Designing a minibinder against flagellar protein FliS

This site on FliS from Clostridiaceae poses a problem of mixed chemistry. Its helices present nonpolar side chains alongside charged and polar ones, so a binder must cover a greasy surface while accommodating groups that prefer water.

The target sequence is: MESGNNIKNAEYIDKIDIVQKYIEKAWKSFILCEFDSGMKYFGNIMAGLDEIITCIANINNKLKLNININYMLEILQKLEKSITIKDYVYSADLLKYEIDPILRKWKELLA

The starting binder, 66 residues long, is: MTAEELLEEYIELLEELAEDGSPDERAAVRARIVIIKMYVIVARNQGASDEEIAEAIDEAYEEFQN

Computed backbone of the complex, before any changes:
Amino acid sequence: MESGNNIKNAEYIDKIDIVQKYIEKAWKSFILCEFDSGMKYFGNIMAGLDEIITCIANINNKLKLNININYMLEILQKLEKSITIKDYVYSADLLKYEIDPILRKWKELLA
Amino acid sequence: MTAEELLEEYIELLEELAEDGSPDERAAVRARIVIIKMYVIVARNQGASDEEIAEAIDEAYEEFQN
């Protein structure tokens, strides 16, 4: 593992950490039925993922990592549907128990 | 038109629609943007050609307008 790549990976790990903090806030908001706040945090999560996926694609290709982007895509499609029908309990479950563990695994692969 | 150019156009359309939307609609559009970007990444990892990816984006664009 090269030292320069460790510095770039640390930046992306920090970005993932930020998304995970918003996931916790969105989850808490949805569970407490504070849906306006939950949707605000959900928007922050999507914006953060938008930043991350561009970087992850480049890193995954250049370093030949085994980051499973397809699984995240499957979960995001379920999440989009759940938000559309305003099933906020399911949305919270997807964020906390599906997306957050995927992000944790991505951080492990970037380390 | 390359798949990358079509993707950029589709994202620009989605961002324009989000400007007029409620906070909930804007968040949903951002989710759509993330999804299409990840779709392109997955398709390229699976060996799809630029033409196959462009066609899929075109279909998503047409479905969005309907």

Every structure here is a computer model, and every outcome is predicted from such models, not measured. The binder initially meets the target through its second helix. Each mutant is made from the best design so far, the incumbent, and edits always refer to binder residues.

1. Q: Does I33K+V42N raise, lower or preserve predicted binding? A: It lowers it. Binder K33 forms a salt bridge with target D50, which I33 only grazes. Binder V42 rests against target I69, N70 and L73, whereas asparagine keeps I69, hydrogen-bonds to N70 and loses L73. The new polar contacts apparently fail to repay the lost packing.

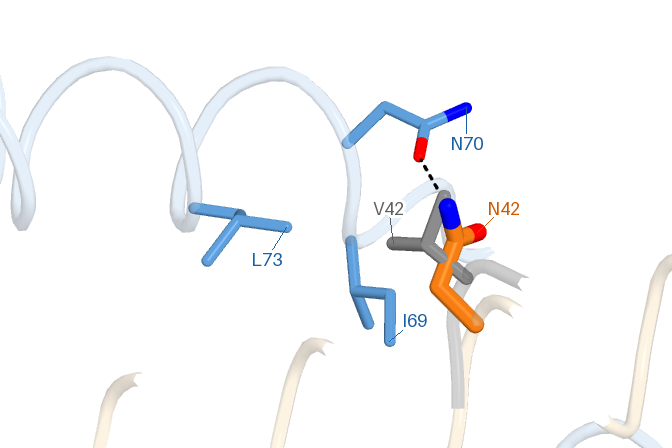
V42N is shown with the old side chain gray, the new one orange, and target I69, N70 and L73 blue. Dashes in these pictures mark polar contacts in a single prediction; the discussion ignores those that don't recur across predictions.

2. Q: How does I33N+V42S change predicted affinity? A: It lowers it sharply. Binder N33 finds no lasting partner. Binder S42 hydrogen-bonds to target N70 but gives up valine's packing, and binder V34 loses target L49. Again, a hydrogen bond seems a poor substitute for nonpolar contact.

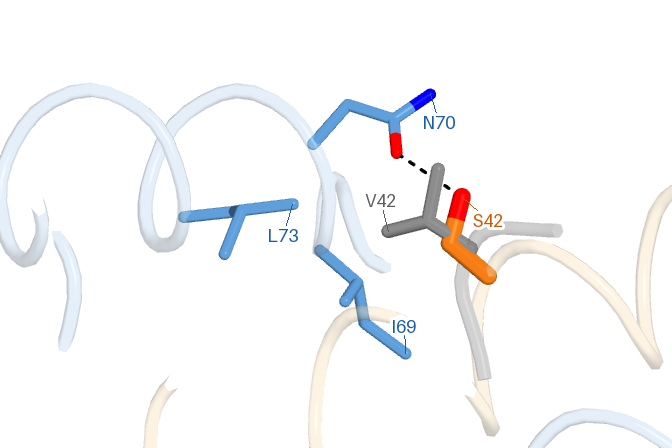
V42S is shown beside target I69, N70 and L73.

3. Q: Is D24E+K37A likely to gain or lose affinity? A: A large loss is predicted. In the incumbent, binder D24 touches target M39, while binder K37 lies against target I53 and pairs with D50. The mutant docks differently, without these contacts. Losing the salt bridge may matter, but neither edit is tested alone.

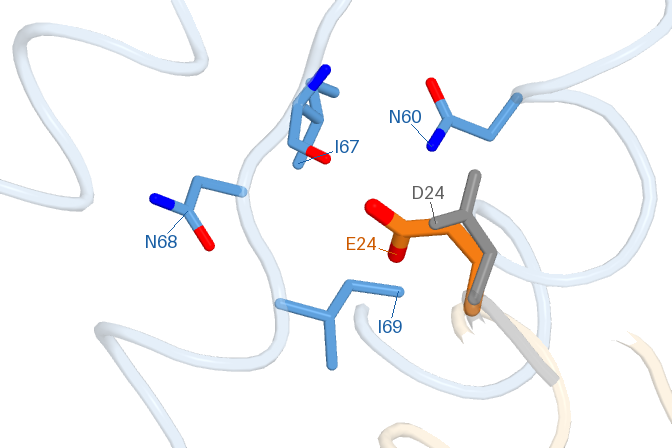
D24E is shown near target N60, I67, N68 and I69, with the old binder overlaid on the new pose.

4. Q: True or false: with I41L+V42Y, predicted binding matches the incumbent's? A: False; it is expected to be weaker. Binder position 41 shifts from target A57 to I56 and I69. Binder Y42 keeps target I69 and N70 but loses L73. Despite contacts gained elsewhere, the ring may fit this patch less well than compact valine.

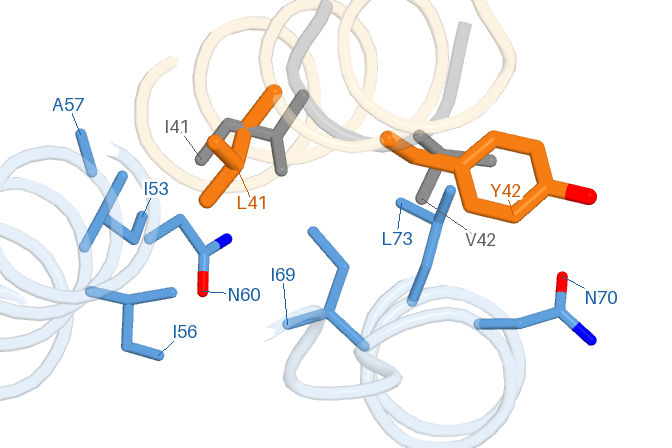
I41L+V42Y is shown among target I56, A57, I69, N70 and L73.

5. Q: Does R30K+R32A compromise binding? A: No, predicted binding is about the same. Binder position 30 moves from target M46 and A47 to G43, and alanine removes binder R32's salt bridge to target E80. That bridge may be worth little, since water competes for charged groups. The starting design remains the incumbent.

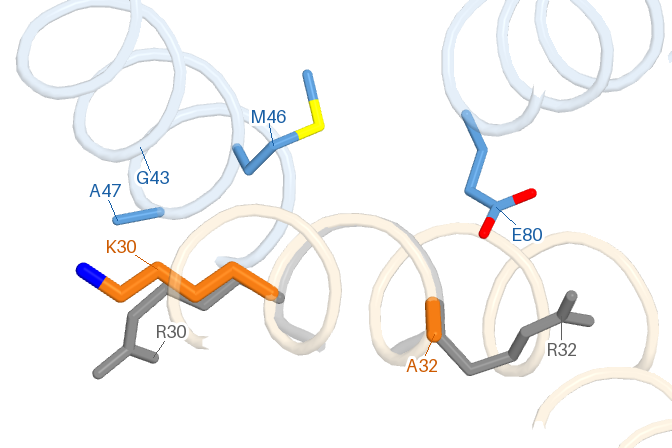
R30K+R32A is shown with target G43, M46, A47 and E80.

6. Q: Does I35V+N45Q raise, lower or preserve predicted binding? A: It roughly preserves it. The shorter binder V35 keeps target L76 and E80 but loses Q77, and binder M38 loses target L76. Binder position 45 only skims the target either way. A little trimming seems tolerable, but neither edit is kept.

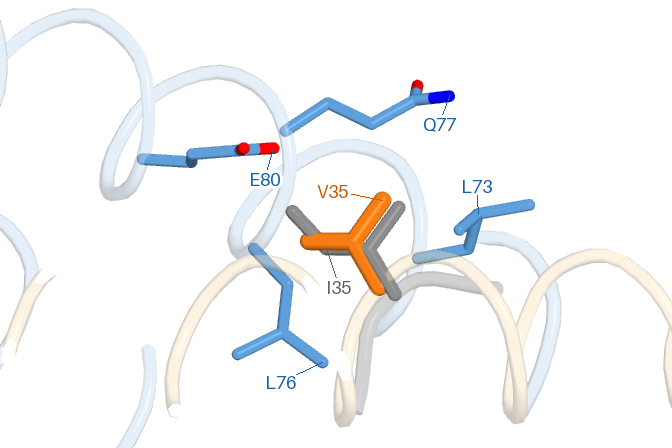
I35V is shown against target L73, L76, Q77 and E80.

7. Q: How does D24L+V42H change predicted affinity? A: It lowers it greatly. The edits alter opposite ends of the contact strip, binder D24 at target M39 and binder V42 at target I69, N70 and L73. The mutant cannot be placed reliably, so its contacts offer no explanation.

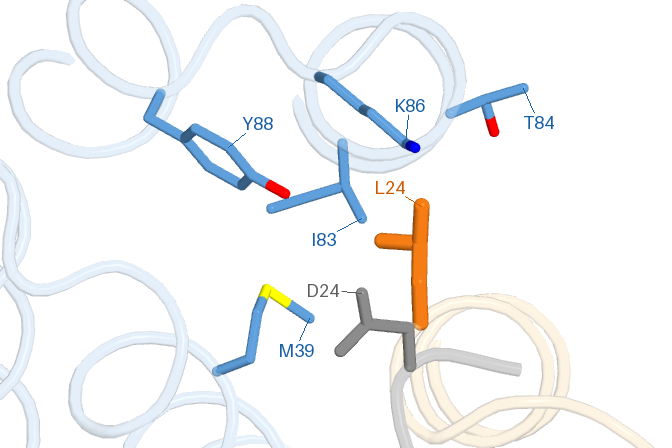
D24L is shown with target M39, I83, T84, K86 and Y88.

8. Q: Is A28I+N45E likely to gain or lose affinity? A: It is predicted to gain. Binder A28 has no stable contact, but isoleucine reaches target I83, plausibly burying more nonpolar surface. Binder E45 stays peripheral. Binder R32 and F64 settle against target E80, while binder V34 loses target M46. The credit belongs to the pair, and this mutant becomes the incumbent.

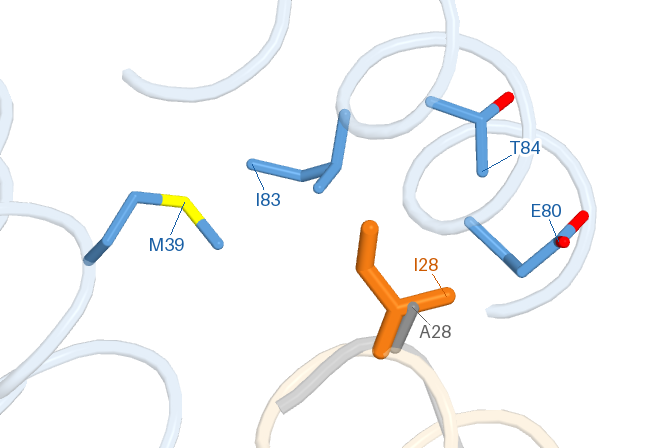
A28I is shown near target M39, E80, I83 and T84.

9. Q: True or false: with I28F+M38Q, predicted binding matches the incumbent's? A: False; it is expected to be far weaker. Binder M38 nestles among target I53, I69, M72, L73 and L76. Glutamine packs against only I53 and L73 and hydrogen-bonds to I69's backbone; an amide probably suits this greasy pocket poorly. Binder position 28 also trades target I83 for T84, so both edits may contribute.

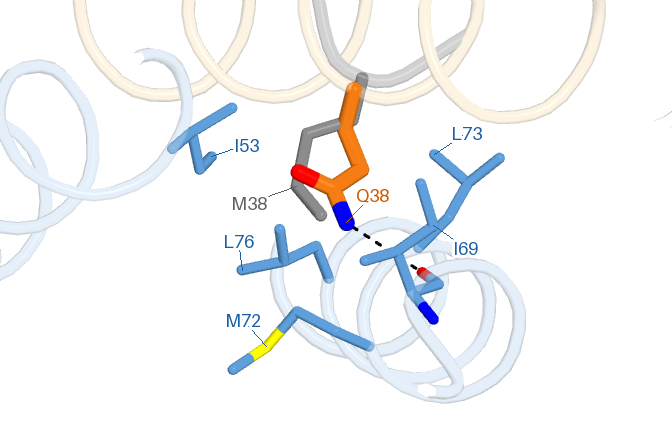
M38Q is shown among target I53, I69, M72, L73 and L76.

10. Q: Does K37N+I41D compromise binding? A: Yes, predicted binding falls steeply. Binder position 37 loses its salt bridge to target D50, position 41 loses its packing against target I53, A57 and I69, and the binder sits differently. Removing a charge pair while offering an acid to a nonpolar patch probably disfavors the original arrangement.

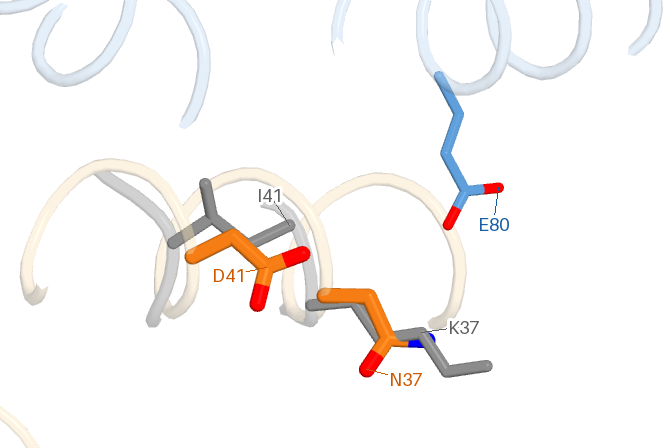
K37N+I41D is shown with target E80, with the old binder overlaid on the new pose.

11. Q: Does R30K+Y39I raise, lower or preserve predicted binding? A: It raises it. Binder position 30 exchanges target M46, A47 and a salt bridge to D50 for contact with G43. Binder I39 keeps target L73 but drops tyrosine's packing and hydrogen bond with Q77. These mostly lost contacts do not explain the gain. Both edits enter the incumbent.

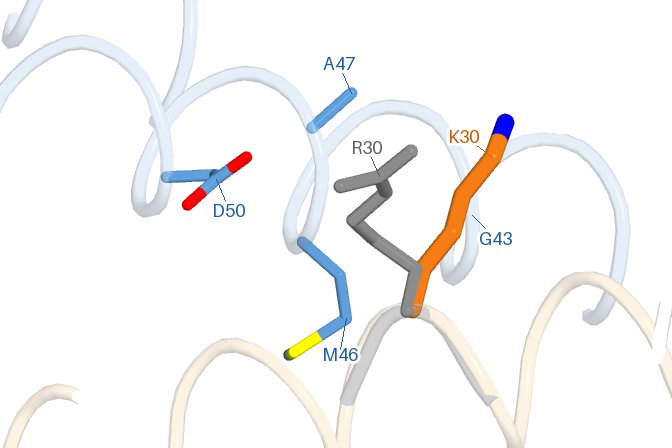
R30K is shown beside target G43, M46, A47 and D50.

12. Q: How does A27Q+A60Y change predicted affinity? A: It lowers it sharply. Binder A27 lightly brushes target M39, F42, G43 and M46, and binder A60, on the third helix, has no steady partner. The mutant docks differently, with Q27 on target N70 and Y60 on target D50. Glutamine may be too long for alanine's original space.

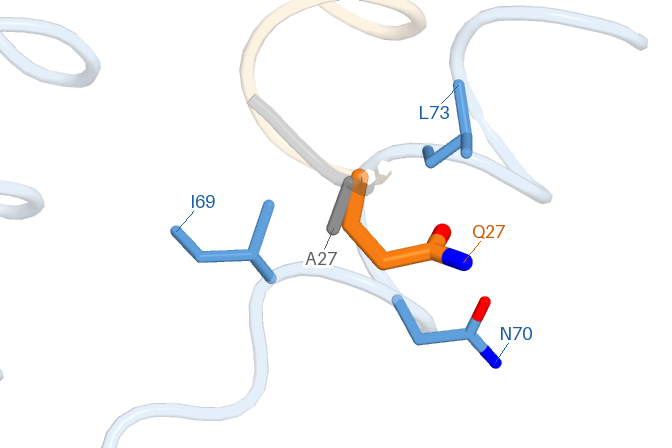
A27Q is shown near target I69, N70 and L73, with the old binder overlaid on the new pose.

13. Q: Is R32A+E62N likely to gain or lose affinity? A: Likely neither; predicted affinity holds. Binder position 32 again loses target E80, while position 62 has no stable contact before or after. Added packing by binder A27 and V34 may compensate. The salt bridge looks dispensable, but the incumbent stays.

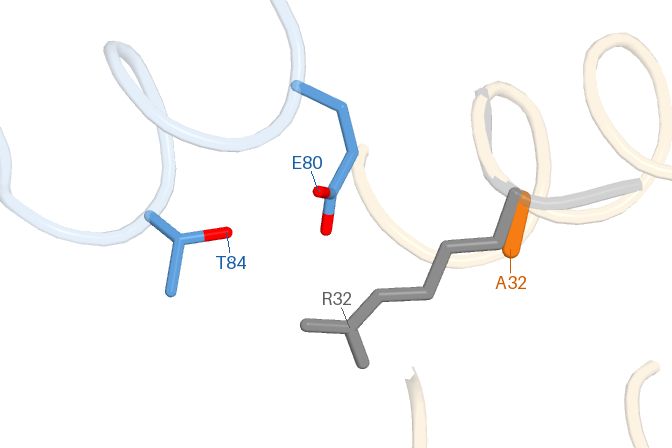
R32A is shown with target E80 and T84.

14. Q: True or false: with Y10R+A27N, predicted binding matches the incumbent's? A: True; it is expected to bind about as well. Binder position 10, on the first helix, stays out of the interface. Binder N27 hydrogen-bonds to target M39's backbone and rests on G43, so something modestly larger than alanine can fit. Neither edit is kept.

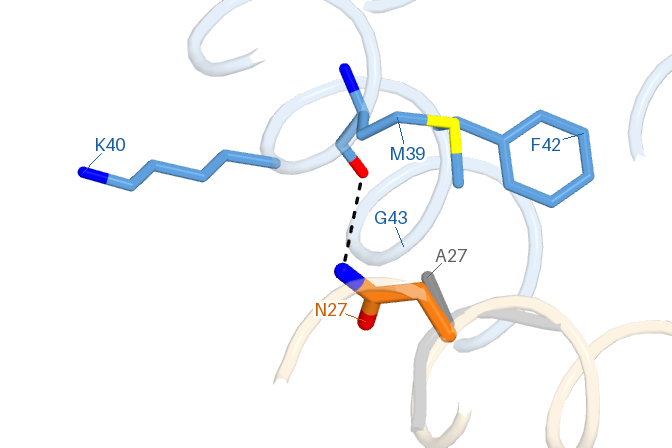
A27N is shown beside target M39, K40, F42 and G43.

15. Q: Does A27Q+E63D compromise binding? A: Yes, predicted binding is far weaker. The binder is repositioned, its Q27 grazing target I69, N70 and L73, and its position 63 losing a salt bridge to target K81. A second displacement involving A27Q casts suspicion on glutamine, although it is never tested alone.

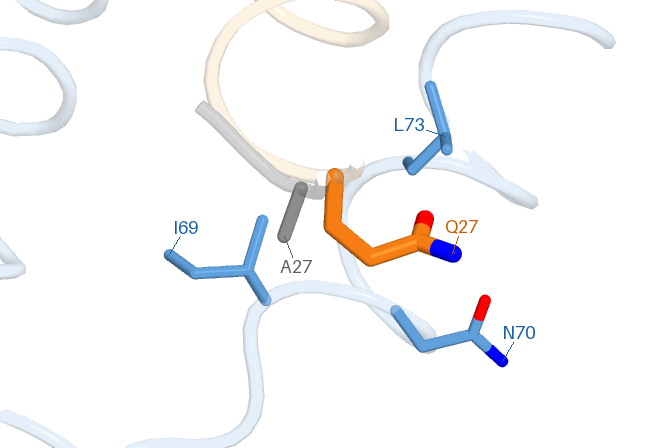
A27Q is shown with target I69, N70 and L73, with the old binder superposed on the new pose.

16. Q: Does M38L+I39A raise, lower or preserve predicted binding? A: It roughly preserves it. Binder L38 retains target I53, I69, M72 and L73, missing only L76, and binder A39 just grazes target L73. Unlike glutamine, leucine keeps position 38 nonpolar, which probably explains the tolerance. The incumbent stands.

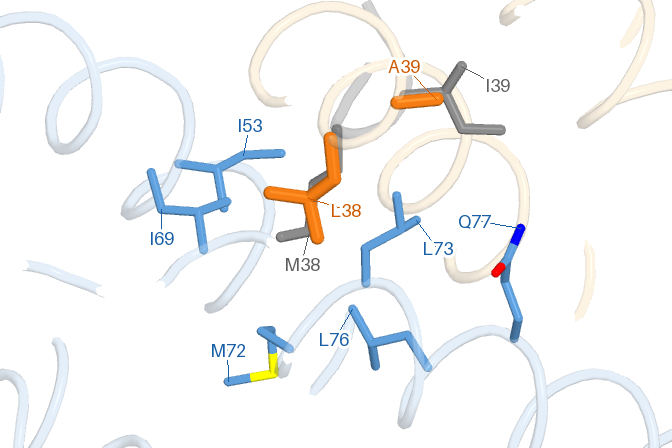
M38L+I39A is shown among target I53, I69, M72, L73, L76 and Q77.

17. Q: How does I33L+E63N change predicted affinity? A: It leaves it about unchanged. Binder L33 makes no lasting contact, and binder N63 replaces the salt bridge to target K81 with a backbone hydrogen bond. Charge at position 63 therefore seems optional. Neither edit is kept.

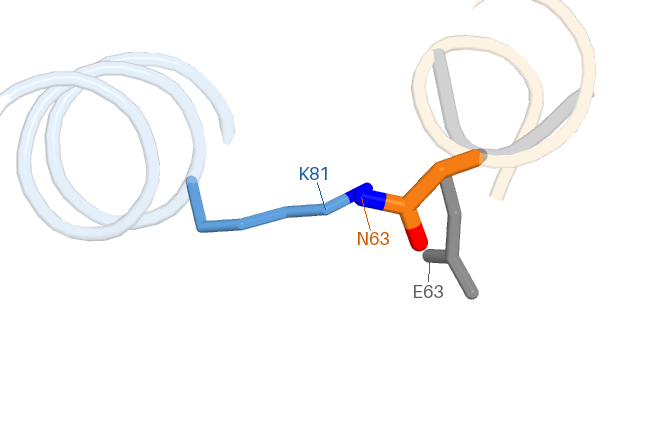
E63N is shown beside target K81.

The best design is mutant 11, which carries A28I+R30K+Y39I+N45E. It is predicted to bind far better than the starting design, with a confidently modelled interface.

Its sequence is: MTAEELLEEYIELLEELAEDGSPDERAIVKARIVIIKMIVIVAREQGASDEEIAEAIDEAYEEFQN

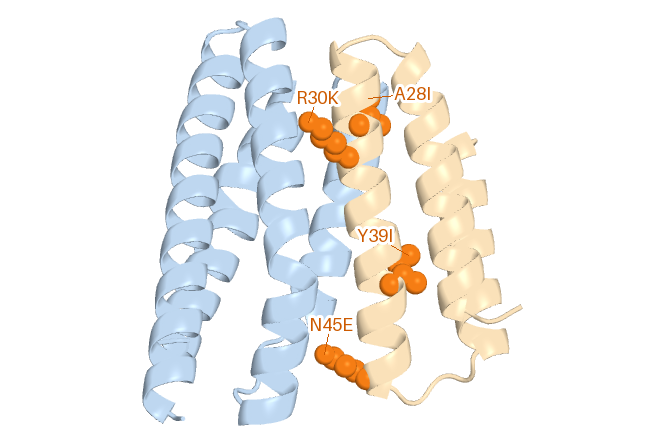
The final complex shows the target pale blue, the binder pale orange, and the side chains that differ from the start as orange spheres.

The predictions favor a binder whose second helix presents a nonpolar stripe. Binder position 38 wants methionine or leucine for the pocket around target I53, I69, M72 and L73. Beside it, binder I41 covers target I53, A57 and I69, and compact V42 meets target I69, N70 and L73. Isoleucine or valine at binder position 35 covers target L76, and binder I28 extends the stripe to target I83. The best design also has K30 and I39, though contacts do not explain their advantage.

Among the charges, the predictions favor keeping binder K37 opposite target D50, while the salt bridges from binder R32 and E63 appear expendable. Because edits come in pairs, these preferences remain inferences. They argue for alanine or asparagine rather than glutamine at binder position 27, for leaving binder D24 alone, and for avoiding polar side chains at positions 38, 41 and 42 or a bulky ring at 42.